# Substitutions in a nanobody designed against RecX

The target was the regulatory protein RecX from Weissella paramesenteroides.

Target sequence: MTLDEKLRFMLLQEYGLSKAIKDNTISDTDLKLIRKSTDNVIIQNEIDNILQNRTHKKVVENVTKYQRVQQLNGFAAARARLQYKNELQALFSSEKYVSDLDKQEIEKTLSR

Starting nanobody, numbered sequentially along the chain: EVQLVESGGGLVQAGGSLRLSCVASGITFSDDNLAWYRQPPGNERDWVATIDGTSTTYADSVKGRFTVSRDNAKNTLYLQMNSLEPEDTATYYCWDNDYDIWGQGTLVTVSS

A model of the two together, with the target as the first chain:
């Protein structure tokens, strides 16, 4: 990490990082960078909660997508099922921000 | 600055083997959640394998044939691909989930 990046993170901690985090305006990529760059446990925990909530929304969306194509027939639906199954399996493998409840939901969804 | 660089791709005959490498610079992999994805020609990017600490998971289509590993001393992620099939033809990408950073990809072509 460069000196400029360190200074940027320190300023974010001091002047607006908690507010920006609470306002949910920071991208996943930037949140992950801040998470790796701070030793402030309060900020780390807030970032973890935000990423877990955003990941939960992705899980719900991908479960819904998968369930929808299960109701359809035809070659295009069969291809979509394989793609969406792979996407759910990828979410399951991302242990850091996928909750145990979401992992259970993915497993139940894929067991059909 | 911060980059992941894949290498080891190429043309191989069906039944053959390749080992892909992904070297990080500007960051240290450490215990990060790391993954391989692949994008077949004209298709979406598919998850292949994940390593998180010492835990590994694999997509159904590669299980038993591919092995993901990491060497923290070399800051390198590997994908050993055995028993390659034409359906494994794709550009393979390395991903560090903790930083949300992708490599630029390495092309694997499996001929019959």
């Amino acid at each position: 990490m460069t000196l400029d990046e360190k200074l940027r993170f320190m300023l974010l901690q001091e002047y607006g990082l908690s507010k920006a985090i609470k306002d949910n305006t920071i991208s996943d990529t930037d949140l992950k960078l801040i998470r790796k760059s701070t030793d402030n446990v309060i900020i780390q925990n807030e970032i973890d909660n935000i990423l877990q909530n955003r990941t939960h929304k992705k899980v719900v969306e991908n479960v819904t997508k998968y369930q929808r194509v299960q109701q359809l027939n035809g070659f295009a639906a069969a291809r979509a099922r394989l793609q969406y199954k792979n996407e759910l399996q990828a979410l399951f493998s991302s242990e850091k921000y996928v909750s145990d409840l979401d992992k259970q939901e993915i497993e139940k969804t894929l067991s059909r | 600055e911060v980059q992941l660089v894949e290498s080891g791709g190429g043309l191989v005959q069906a039944g053959g083997s390749l080992r892909l490498s992904c070297v990080a610079s500007g960051i240290t992999f450490s215990d990060d959640n790391l993954a391989w994805y692949r994008q077949p020609p004209g298709n979406e990017r598919d998850w292949v394998a994940t390593i998180d600490g010492t835990s590994t998971t694999y997509a159904d289509s590669v299980k038993g044939r591919f092995t993901v590993s990491r060497d923290n001393a070399k800051n390198t992620l590997y994908l050993q691909m055995n028993s390659l099939e034409p359906e494994d033809t794709a550009t393979y990408y390395c991903w560090d989930n903790d930083y949300d950073i992708w490599g630029q990809g390495t092309l694997v072509t499996v001929s019959s």

All structures and binding outcomes here were predicted from models of the complex, not measured.

## Trial 1: D52N

D52N, in CDR2, was predicted to come out ahead of the starting nanobody and became the working design. Neither side chain held a steady target contact, but the neighbors rearranged. Binder N33 moved its hydrogen bond from the backbone of target S93 to that of S94, and binder T57 settled against S93. Binder N97 traded a hydrogen bond to target K32 for one to E95, while binder D60 lost its hydrogen bond to Q89. Removing a negative charge near target E95 may have helped.

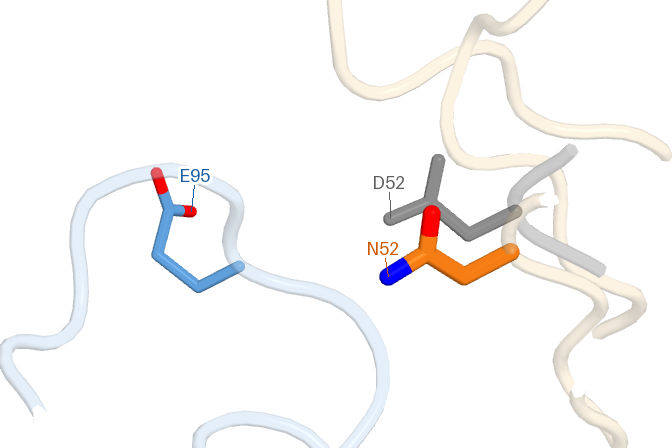
D52N with target E95, showing the old side chain in gray, the new one in orange and target residues in blue. Dashes in these pictures mark polar contacts in a single prediction; some don't hold up in repeat predictions, and the text doesn't count them.

## Trial 2: N97R

N97R, in CDR3, sharply reduced predicted affinity. The asparagine had hydrogen-bonded to target E95 and the backbone of K96, and its own backbone to K32. With arginine, no reliable binding pose emerged. A long cation probably fitted poorly between these lysines, even with E95 nearby.

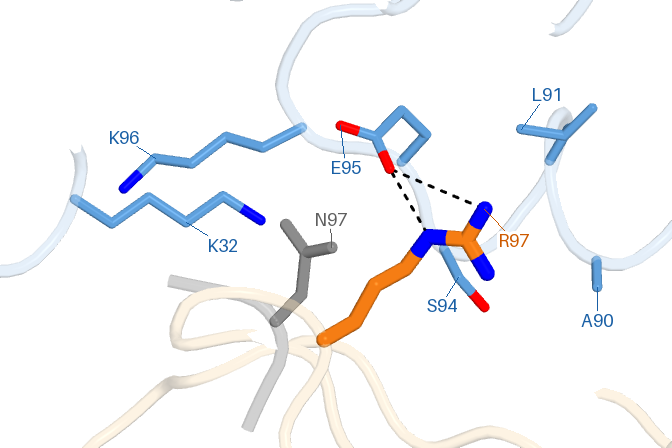
N97R with target K32, S94, E95 and K96.

## Trial 3: D100Y

D100Y, also in CDR3, likely disfavored complex formation, and strongly. The aspartate had hydrogen-bonded to target T29 and rested against T29 and K32. The tyrosine variant could not be placed with confidence, suggesting that a bulky ring was a poor substitute for a compact acid here.

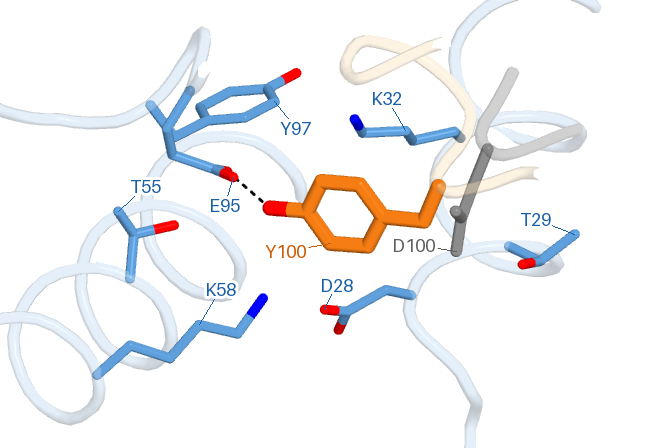
D100Y with target D28, T29 and K32.

## Trial 4: Y99R

Swapped into CDR3 of the working design, Y99R severely impaired modeled binding. The tyrosine had lain against target K36, and an aromatic ring is a good partner for a lysine side chain. Arginine left the pose uncertain, plausibly because it brought positive charge to a positive patch.

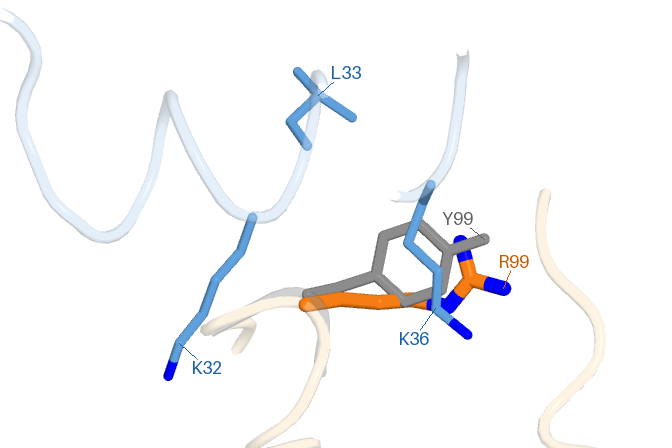
The Y99R variant laid onto the earlier design's pose, with target K32, L33 and K36.

## Trial 5: D98E

Between the working design and its CDR3 variant D98E, the better predicted binder was the working design, by far. Glutamate kept the aspartate's salt bridges to target K36 and K96, and its packing merely moved from K36 to K96. These contacts did not explain so large a loss, though the extra methylene may have strained the loop.

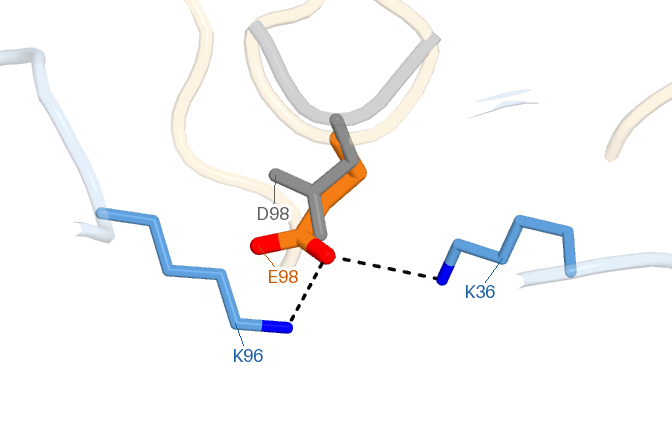
D98E with target K36 and K96.

## Trial 6: N97G

Predicted binding deteriorated greatly after N97G. Glycine preserved the backbone hydrogen bond to target K32 but gave up the contacts with E95 and K96, and binder D98 lost its salt bridge to K96. Taken with the arginine result, this suggested that the asparagine's short polar side chain both gripped the target and positioned its neighbor.

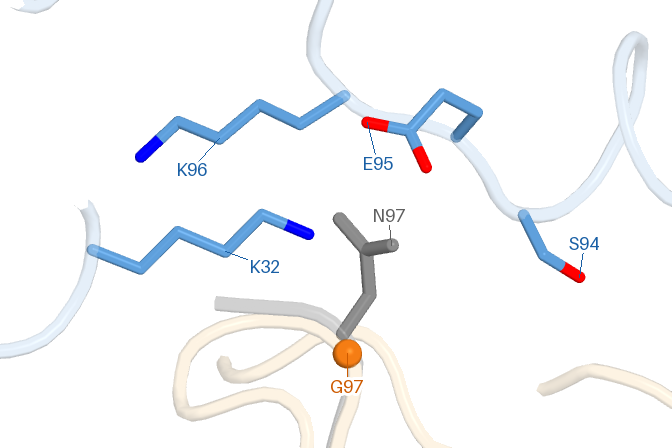
N97G with target K32, S94, E95 and K96.

## Trial 7: D32Q

If tested, D32Q in CDR1 should fall far behind the working design. The aspartate had formed a salt bridge with target K36, whereas the neutral glutamine found no lasting partner. Binder N33 gained packing against target S94, and binder N97 lost its packing against E95. The missing charge pair was the likeliest cause.

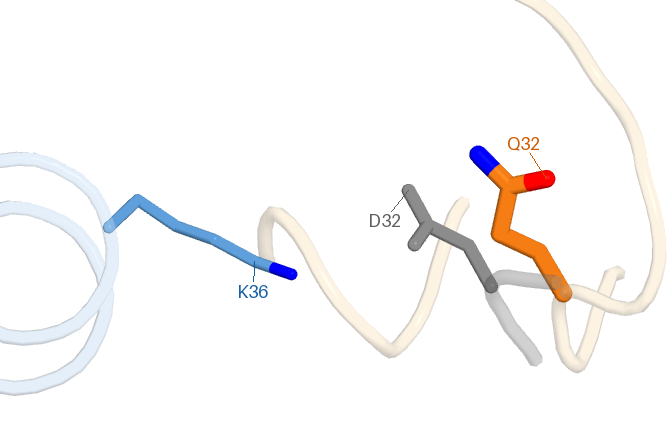
D32Q with target K36.

## Trial 8: N33I

N33I, in CDR1, enhanced predicted affinity and joined D52N in the working design. The asparagine's hydrogen bond to the backbone of target S94 gave way to isoleucine packing against S94 and K96. Binder N97 picked up a hydrogen bond to the S94 backbone, though it no longer leaned on E95. The design thus seemed to gain nonpolar contact while keeping a polar partner for that backbone.

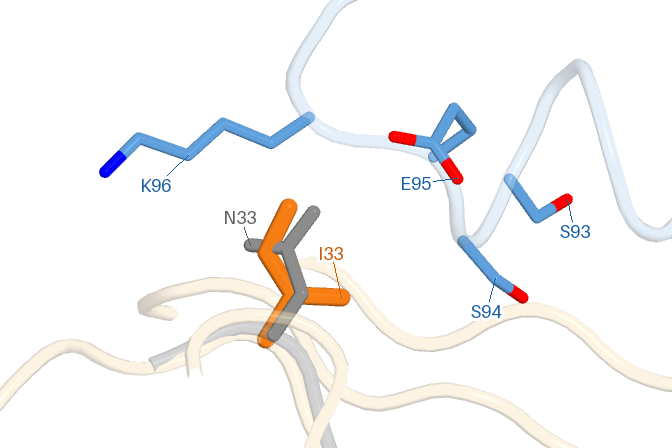
N33I with target S93, S94, E95 and K96.

## Trial 9: Y99K

Y99K likely weighed heavily against complex formation. With lysine replacing the ring that had rested on target K36, the modeling reached no dependable pose. This echoed arginine and again pointed to repulsion, lost ring packing, or both.

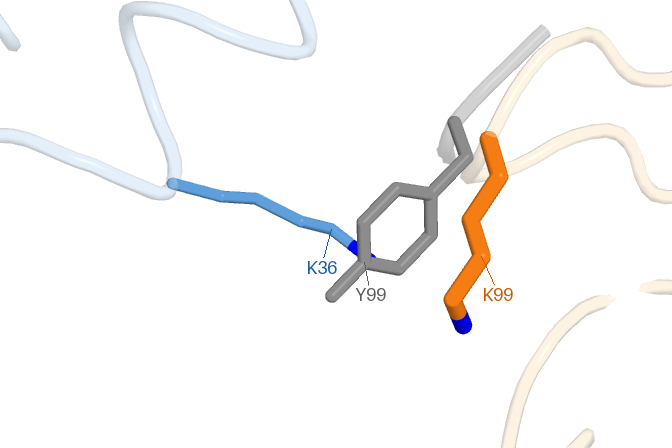
Y99K with target K36.

## Trial 10: D100L

Introduced into the working design, D100L badly impaired predicted binding. Leucine is close to aspartate in shape, but its side chain cannot hydrogen-bond to target T29, and the complex had no well-defined arrangement. Bulk alone therefore seemed unlikely to account for the earlier tyrosine result.

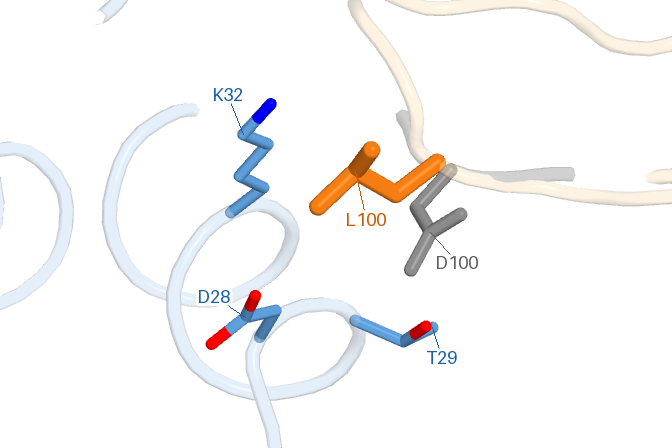
D100L with target D28, T29 and K32.

## Trial 11: T50L

Compared with T50L in CDR2, the working design was much the better binder in the models. The threonine had nestled against target S93 and S94 and hydrogen-bonded to S94. Leucine yielded no trustworthy pose, perhaps because it was larger and lacked the hydroxyl suited to these serines.

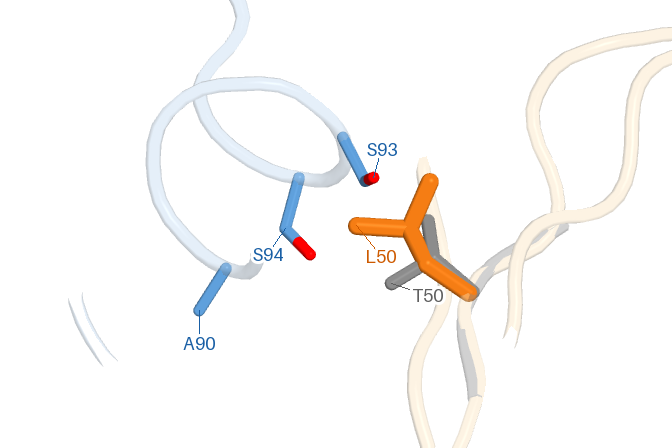
The T50L variant laid onto the earlier design's pose, with target A90, S93 and S94.

## Trial 12: A59W

Computed binding improved after A59W in CDR2, and the substitution was carried forward with D52N and N33I. Alanine had only grazed target N86, while tryptophan spread across L82, K85, N86 and Q89. The indole probably helped by covering unused helix surface, including the leucine and the aliphatic parts of its polar neighbors.

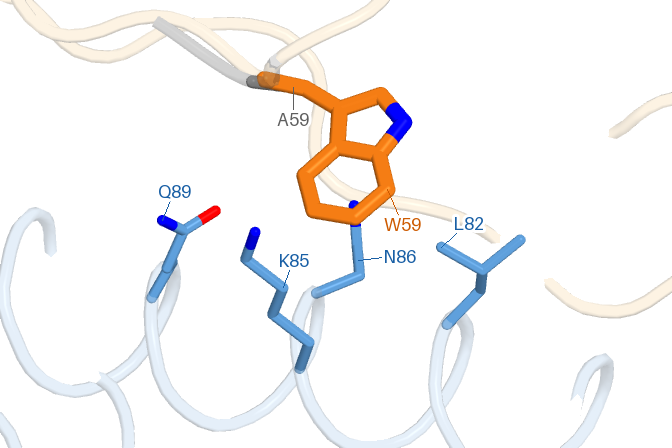
A59W with target L82, K85, N86 and Q89.

## Trial 13: D100Q

D100Q was expected to trail the working design by a wide margin. Glutamine lay against target T29 and K32 but did not reproduce the aspartate's hydrogen bond to T29. Framework residue W47 of the binder also lost its packing against target S93 and its hydrogen bond to S94. With tyrosine, leucine and glutamine all faring poorly, the position appeared to need aspartate's charge, its short hydrogen-bonding reach, or both.

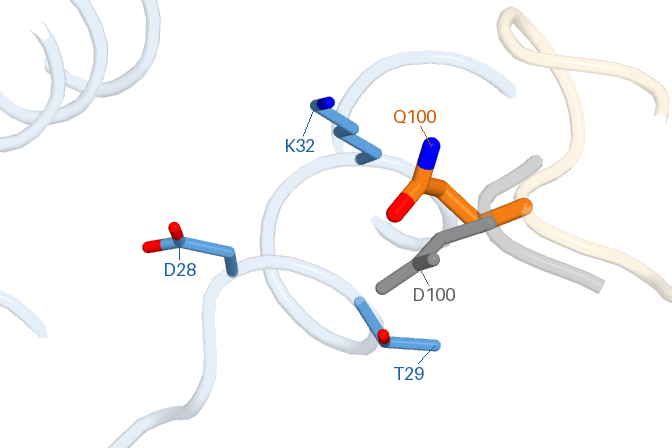
D100Q with target D28, T29 and K32.

## Trial 14: D98F

D98F greatly lowered modeled affinity. In this working design the aspartate's contact was a salt bridge with target K96. Phenylalanine could not supply one, and the binder's placement became uncertain. Since glutamate had also done badly, size probably mattered alongside charge.

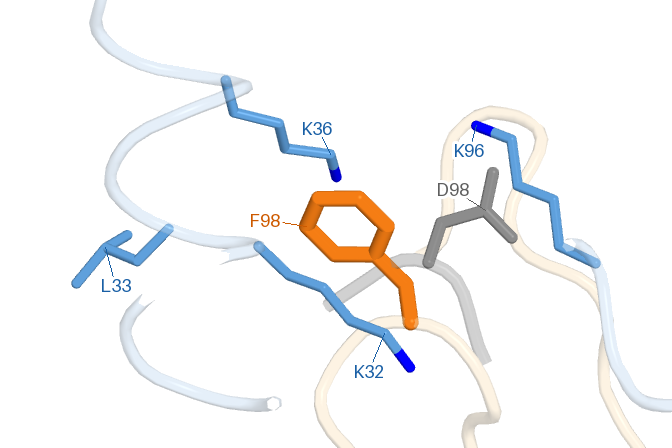
D98F with target K32, L33, K36 and K96.

## Trial 15: Y99R

Y99R, now on the background containing N33I and A59W, likely disfavored the complex strongly. This time a pose was obtained, with the arginine's positive charge close to target K36, where tyrosine had packed. Binder D98 gained a salt bridge to K36, apparently too little to compensate. The geometry supported repulsion as one reason that basic residues suffered here.

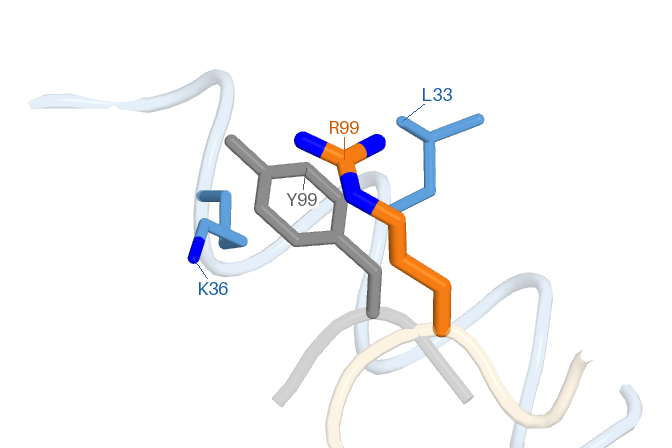
Y99R with target L33 and K36.

## Trial 16: D98L

Placed in the working design, D98L markedly weakened predicted binding. The salt bridge to target K96 disappeared, and leucine only brushed K32. The whole binder shifted, and its D32 lost the salt bridge to target K36. Alongside glutamate and phenylalanine, this suggested that a short acid at position 98 helped hold the binder in register.

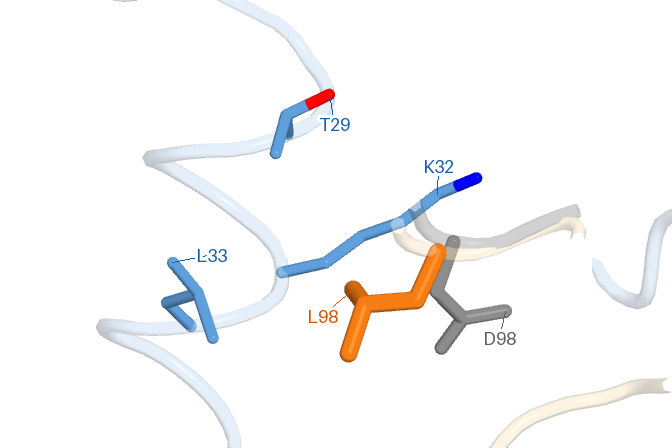
D98L with target T29, K32 and L33, the old binder laid onto the new pose.

## The final design and what RecX wants from a binder

The best design overall was D52N+N33I+A59W. It was predicted to bind far better than the starting nanobody, with a confidently modeled interface.

Final sequence: EVQLVESGGGLVQAGGSLRLSCVASGITFSDDILAWYRQPPGNERDWVATINGTSTTYWDSVKGRFTVSRDNAKNTLYLQMNSLEPEDTATYYCWDNDYDIWGQGTLVTVSS

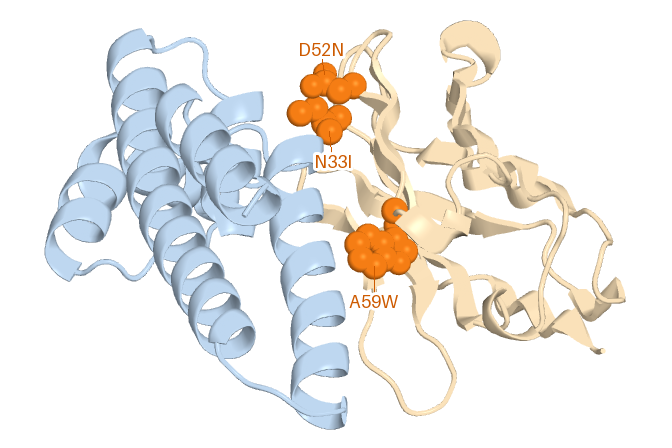
The whole final complex, with the target in pale blue, the binder in pale orange and the side chains that differ from the start as orange spheres.

The predictions favored short acidic and polar side chains facing the target's lysine-rich surface. Binder D32 paired with target K36, D98 with K96, and D100 hydrogen-bonded to T29. Binder N97 linked target K32, S94 and E95, while Y99 offered an aromatic face to K36.

Along the target stretch from L82 to K96, the models favored selective nonpolar packing: tryptophan at binder position 59 over L82, K85, N86 and Q89, and isoleucine at 33 against S94 and K96. Small hydroxyl-bearing T50 suited target S93 and S94, and neutral asparagine was preferred to aspartate at binder position 52. Binder W47 along target N86 to S94, T57 at S93 and D60 paired with K85 completed the interface, although none was varied.

The changes to avoid, according to the predictions, were positive charge at binder positions 97 and 99, loss of the acid at 32, 98 or 100, removal of the side chain at 97, and leucine at 50. Even lengthening D98 to glutamate was strongly disfavored, so the target appeared to want its complementary charge at a precise reach.